Client: The target is an ester cyclase, with this sequence: MSSVEENMRLMQTLDDAWNAQDWATFEKRHAKDVDVFWPAQADPTHGRHSHKDEAIAFFKIFPDNKVGNRPYKIFFGQGDYTCSVAEFTGTFKGPMTTPDGKVIPPTGKSFKVEFCTVAHWKNGEIVEEKLFYDKIALMQQIGLM

The starting design is this minibinder: MDLDDILREFGLDEYGETIREAYEEYKRHHPGADDPILRVIVIIIRSAPSPDVAERNVVEFLRILRESR

Consultant: All the structures and binding changes here are computational predictions, not experimental observations.

Client: How does the binder swap L7I fare?

Consultant: It scores above the starting design and becomes the current lead. Position 7, in the binder's first helix, has no lasting contact with the target as either leucine or isoleucine. Elsewhere, binder L65 loses a backbone hydrogen bond to target Q78. The contacts don't explain the gain.

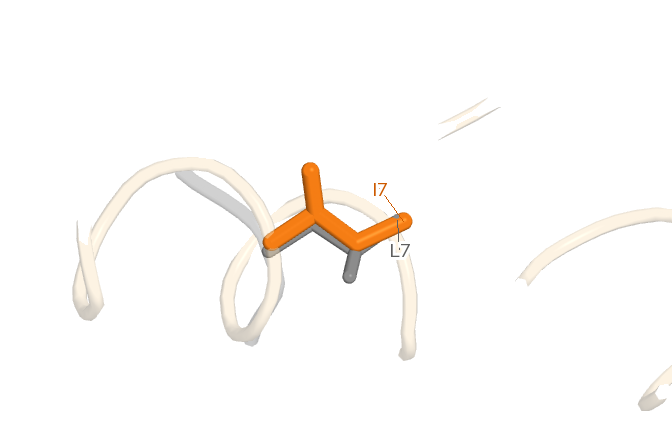
The L7I swap, with the old side chain gray and the new one orange; target residues, blue in close-ups, are too distant to appear here. Here and below, any dashes link polar atoms that lie close in one sampled model; the discussion ignores those that don't recur across predictions.

Client: With L7I carried forward, what about R39I+I44Q?

Consultant: That variant scores below the current lead. Both positions are in the binder's third helix and keep their partners: 39 rests against target I74, and 44 against target F132. Binder E60 also gains a salt bridge to target K130. Polar glutamine may suit the F132 ring less well than isoleucine does, but either swap could be responsible.

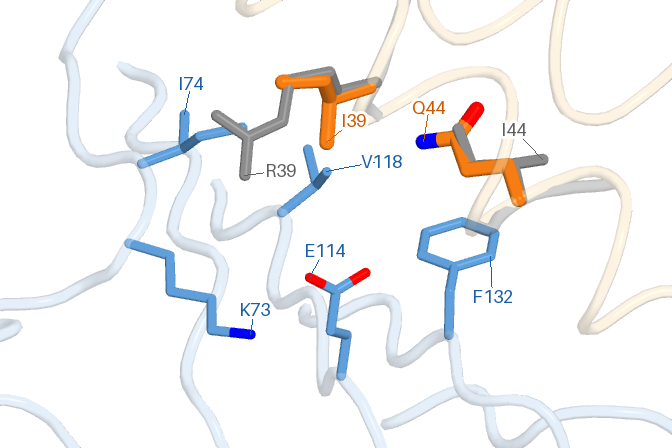
R39I+I44Q with target K73, I74, E114, V118 and F132.

Client: What does H30F+I44V do?

Consultant: It scores about level with the current lead, which stays. In a binder loop, phenylalanine takes over histidine's contact with target Q78, while V44 meets target F132 as isoleucine did. Valine is smaller but still hydrophobic, which may be enough beside that ring.

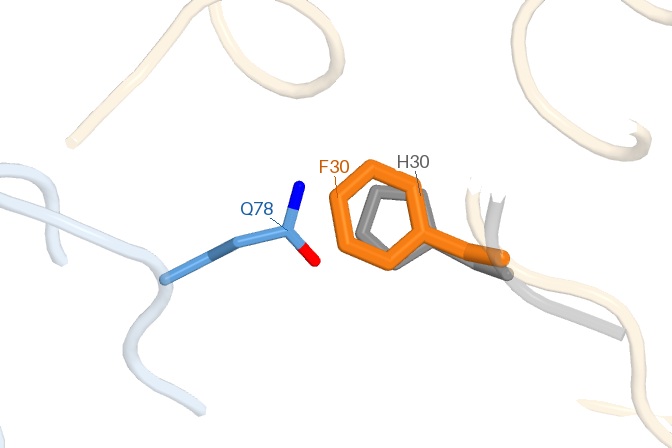
H30F beside target Q78.

Client: And V40L+F61Y?

Consultant: This pair scores far below the current lead. Binder V40, in the third helix, sits against target I74 and C83, and leucine reaches F76 too. In the fourth helix, tyrosine keeps F61's contact with target V118 and adds F132. However, binder I37 loses target F76, and binder R39 comes near the similarly charged target K73. The added bulk may shift the fit, though neither swap is isolated.

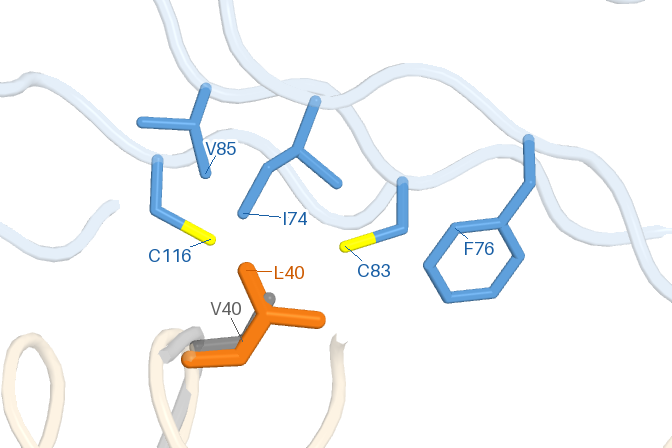
V40L among target I74, F76, C83, V85 and C116.

Client: What happens with H30Q+S47I?

Consultant: It scores far below the current lead, and the binder can no longer be placed reliably on the target, so there are no new contacts to read. In the lead, binder H30 touches target Q78, and S47, in the third helix, nestles against target P39, F132 and Y133. Isoleucine may be too large for serine's space, but the loop swap could also contribute.

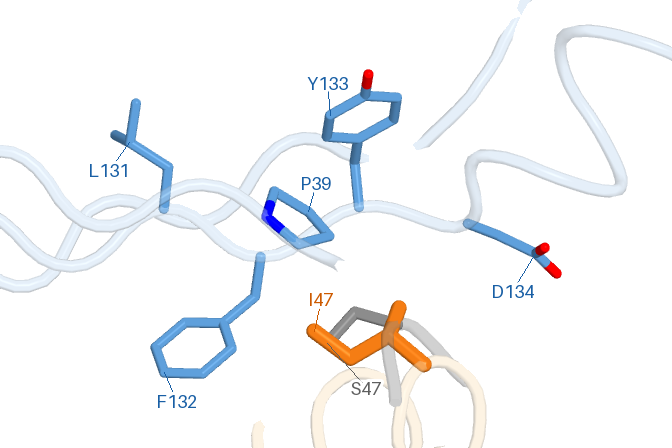
S47I with target P39, L131, F132, Y133 and D134.

Client: How about E14K?

Consultant: The score is essentially unchanged, and the swap isn't kept. Position 14 is in the binder's second helix, and neither residue holds a contact with the target. Reversing the charge probably matters little because it lies outside the interface.

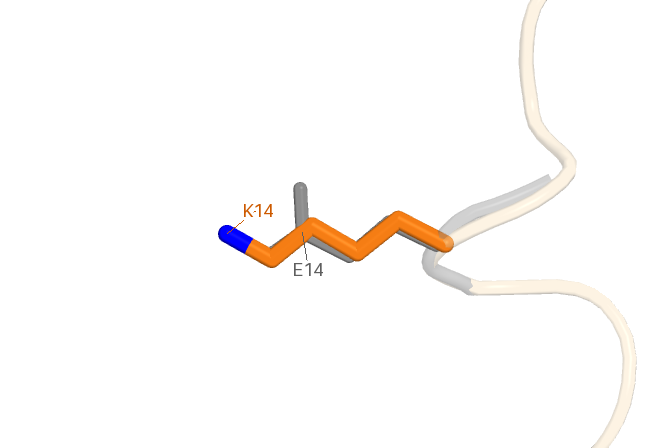
E14K, with no target residue near enough to show.

Client: Where does H30Y+I64W land?

Consultant: It scores below the current lead. Tyrosine preserves the binder loop's contact with target Q78. In the fourth helix, I64 touches target Y81, whereas tryptophan spreads across Y81, V118, E128 and K130. Meanwhile, binder L65 and S68 stop leaning on target Q78. The large ring may gain its contacts at its neighbors' expense, although H30Y could share the blame.

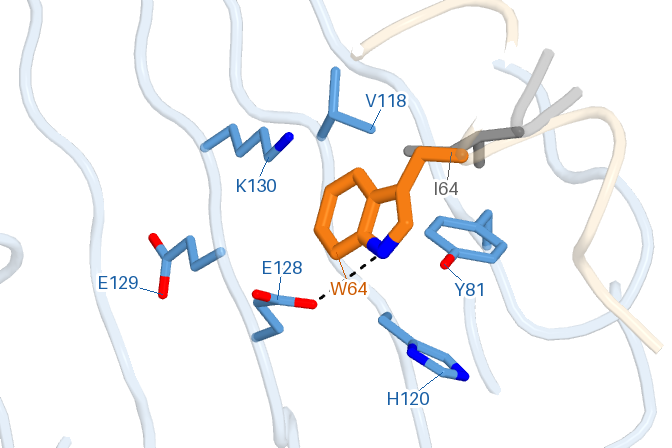
I64W with target Y81, V118, H120, E128, E129 and K130.

Client: What about L65Y alone?

Consultant: It scores on a par with the current lead, so leucine stays. From the fourth helix, L65 touches target F76 and Q78. Tyrosine keeps both, reaches Y81 and C83, and hydrogen bonds to the backbone of target T82; the backbone bond to Q78 also returns. Binder S68 loses target Y81. There appears to be room for a ring here, but the extra contacts bring no predicted advantage.

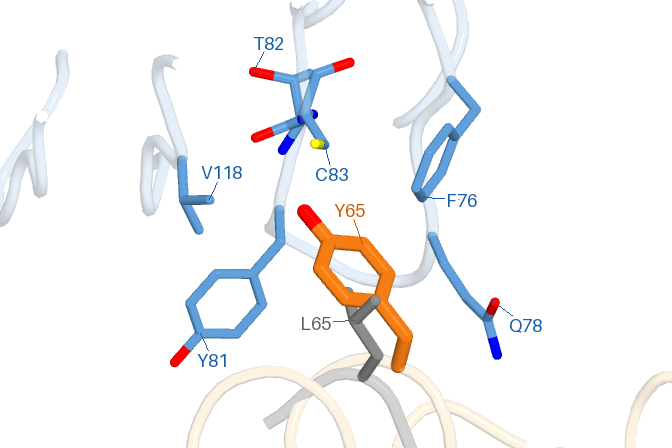
L65Y among target F76, Q78, Y81, T82, C83 and V118.

Client: How does I43Y compare?

Consultant: This variant scores below the current lead. Binder I43, in the third helix, lies against target V85, E114 and F132. Tyrosine keeps V85 and E114 but trades F132 for I74, and binder R46 loses target D134. My inference is that a compact, branched side chain fits this part of the target's strands better than a long aromatic one.

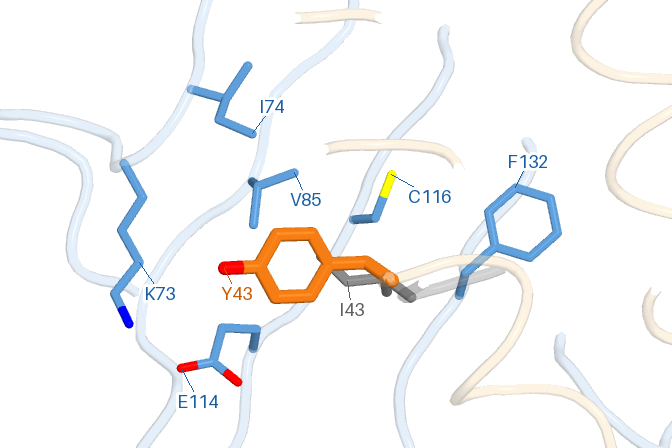
I43Y with target K73, I74, V85, E114, C116 and F132.

Client: And I37T+F61W?

Consultant: It scores about the same as the current lead and isn't carried forward. Threonine gives up I37's contact from the third helix to target F76. Tryptophan at binder position 61 stays on target V118 and extends to C83. A hydrophobic loss and gain may cancel, or both swaps may simply matter little.

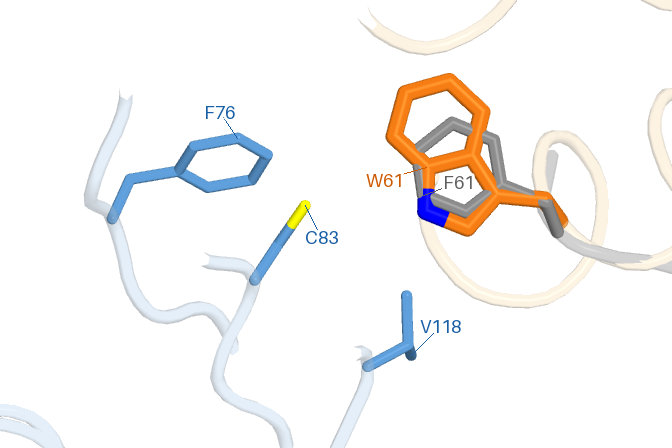
F61W beside target F76, C83 and V118.

Client: What comes of R46F+P49G?

Consultant: The pair scores below the current lead. Binder position 46, in the third helix, still touches target D134, but phenylalanine offers that acidic residue no positive charge. In the following loop, P49 only grazes target P39, and glycine has no stable contact. Either the lost charge or a floppier loop could account for the drop.

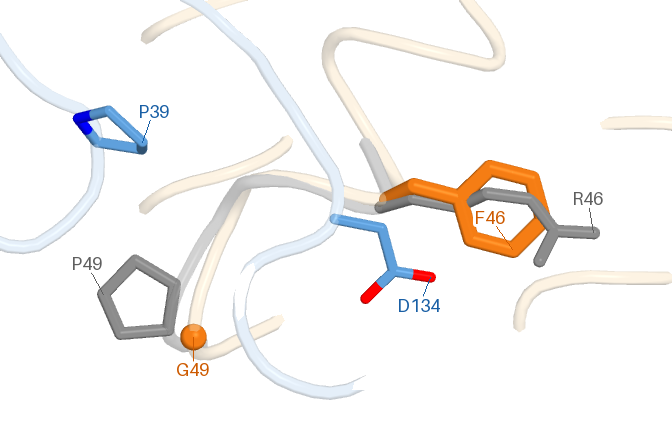
R46F+P49G with target P39 and D134.

Client: What about R39Y+I44M?

Consultant: It also scores below the current lead. Tyrosine keeps R39's contact with target I74 and adds contact and a hydrogen bond with E114. Methionine replaces isoleucine against target F132. Elsewhere, binder S68 parts from target Y81. Perhaps arginine's charge is more useful near E114, or flexible methionine fits less snugly; the contacts don't settle it.

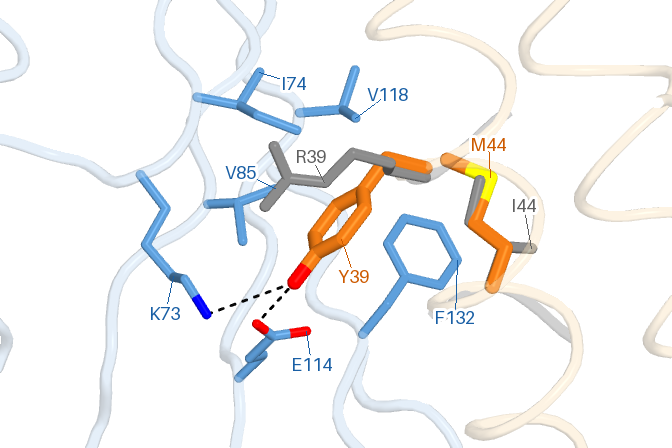
R39Y+I44M with target K73, I74, V85, E114, V118 and F132.

Client: How does R46F+L65A do?

Consultant: This one scores below the current lead. F46 again takes arginine's place against target D134. Alanine only brushes target F76 and Q78, which leucine covered, and binder S68 no longer rests on Q78 or Y81. Losing that coverage plausibly hurts, but R46F appears in another lower-scoring pair, so alanine can't be singled out.

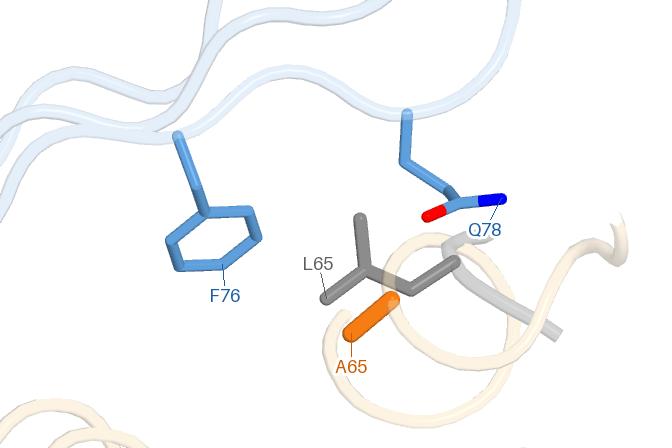
L65A beside target F76 and Q78.

Client: And P36M+V40W?

Consultant: It scores far below the current lead, with no trustworthy bound arrangement predicted. Both positions are in the binder's third helix, where P36 meets target F76 and V40 meets I74 and C83 in the lead. Tryptophan may be too big to let the helix settle. That fits the V40L variant too, though each enlargement comes with another swap.

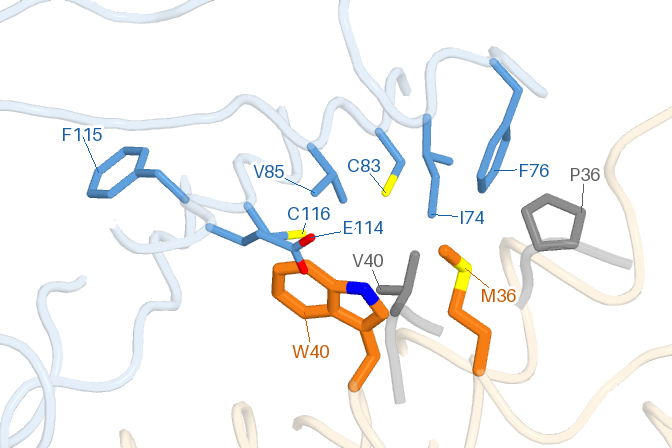
P36M+V40W with target residues including I74, F76, C83, V85 and C116.

Client: What does I43V+P49M give?

Consultant: It scores above the current lead and replaces it. Valine keeps I43's contacts with target V85 and E114, and exchanges F132 for C116. Where binder P49 only skimmed target P39, methionine reaches A40 and I136. The longer side chain may let the loop cover more hydrophobic surface while valine keeps the helix compact, but the credit belongs to the pair.

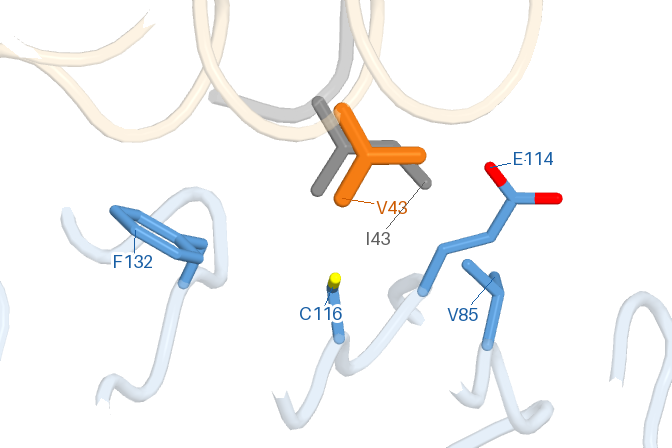
I43V with target V85, E114, C116 and F132.

Client: On top of L7I+I43V+P49M, how does I44T fare?

Consultant: It scores far below the current lead. Threonine still touches target F132, but binder S47 loses target P39, M49 loses A40, and F61 loses C83. This lone swap ties the drop to position 44. Threonine resembles the earlier valine in shape yet carries a hydroxyl, so polarity against F132 is a likely cause, consistent with the glutamine variant.

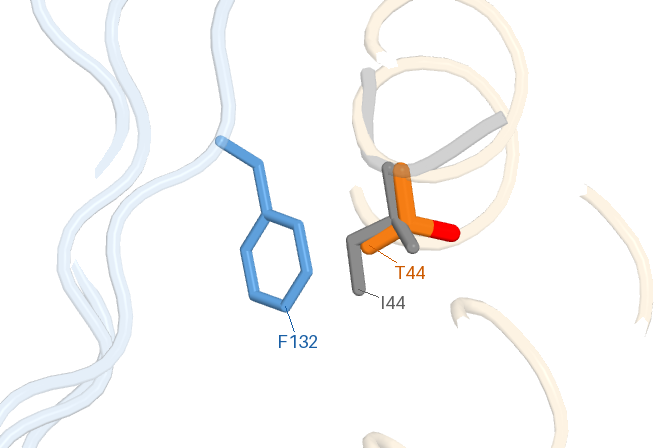
I44T beside target F132.

Client: What about H29V+P36R?

Consultant: That variant scores above the current lead, and both swaps are kept. Position 29, in the binder's second helix, has no persistent target contact before or after. P36 makes only glancing contact with target I74 in the lead, whereas arginine lies along I74 and F76 and hydrogen bonds to the F75 backbone. Binder Y26 also gains a hydrogen bond to target Q78. Arginine's long stem and polar tip seem suited to this strand, though H29V may contribute indirectly.

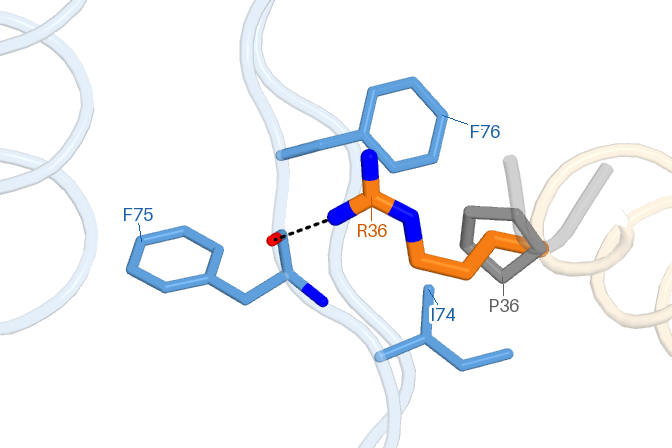
P36R with target I74, F75 and F76.

Client: Which design is best overall?

Consultant: The one carrying L7I+H29V+P36R+I43V+P49M. It scores far above the start, and its interface is predicted with confidence. Its sequence is: MDLDDIIREFGLDEYGETIREAYEEYKRVHPGADDRILRVIVVIIRSAMSPDVAERNVVEFLRILRESR

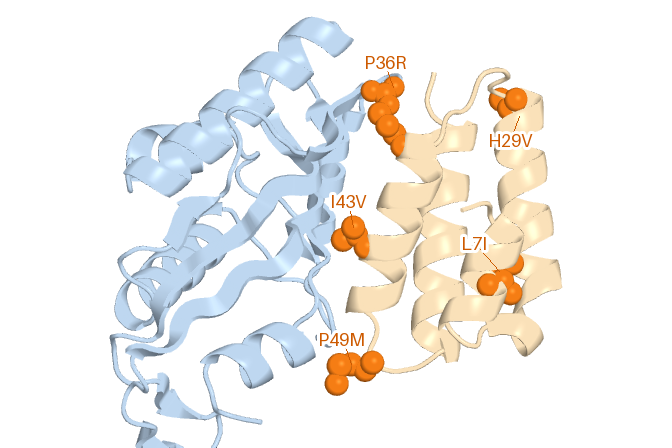
The whole final complex, with the target pale blue, the binder pale orange and the side chains that differ from the start as orange spheres.

Client: So what does this target want from a binder?

Consultant: The predictions favor third and fourth helices that lay hydrophobic side chains across the target's strands. In the third helix, these are compact and branched: binder V40 against target I74 and C83, V43 against V85, E114 and C116, and I44 against F132. In the fourth, binder F61, I64 and L65 cover target C83, V118, Y81 and F76. Variants with tryptophan at 61 or tyrosine at 65 only hold level.

Around that center, the favored design has long side chains, with binder R36 reaching the target's F75 backbone and M49 reaching A40 and I136, though each arrives with a partner swap. It keeps small S47 against target P39, F132 and Y133, and positive R39 and R46 by target E114 and D134. Binder Y26, H30, L65 and S68 hydrogen bond with target Q78. Away from the interface, isoleucine is preferred at binder position 7.

The clearest things to avoid are a polar side chain at binder position 44 and a large ring at 43. Paired swaps also caution against extra bulk at 40, 47 or 64, and against removing the arginines at 39 and 46. Extra contacts alone don't ensure better predicted binding: the predictions favor a compact hydrophobic center with longer reach at its edges.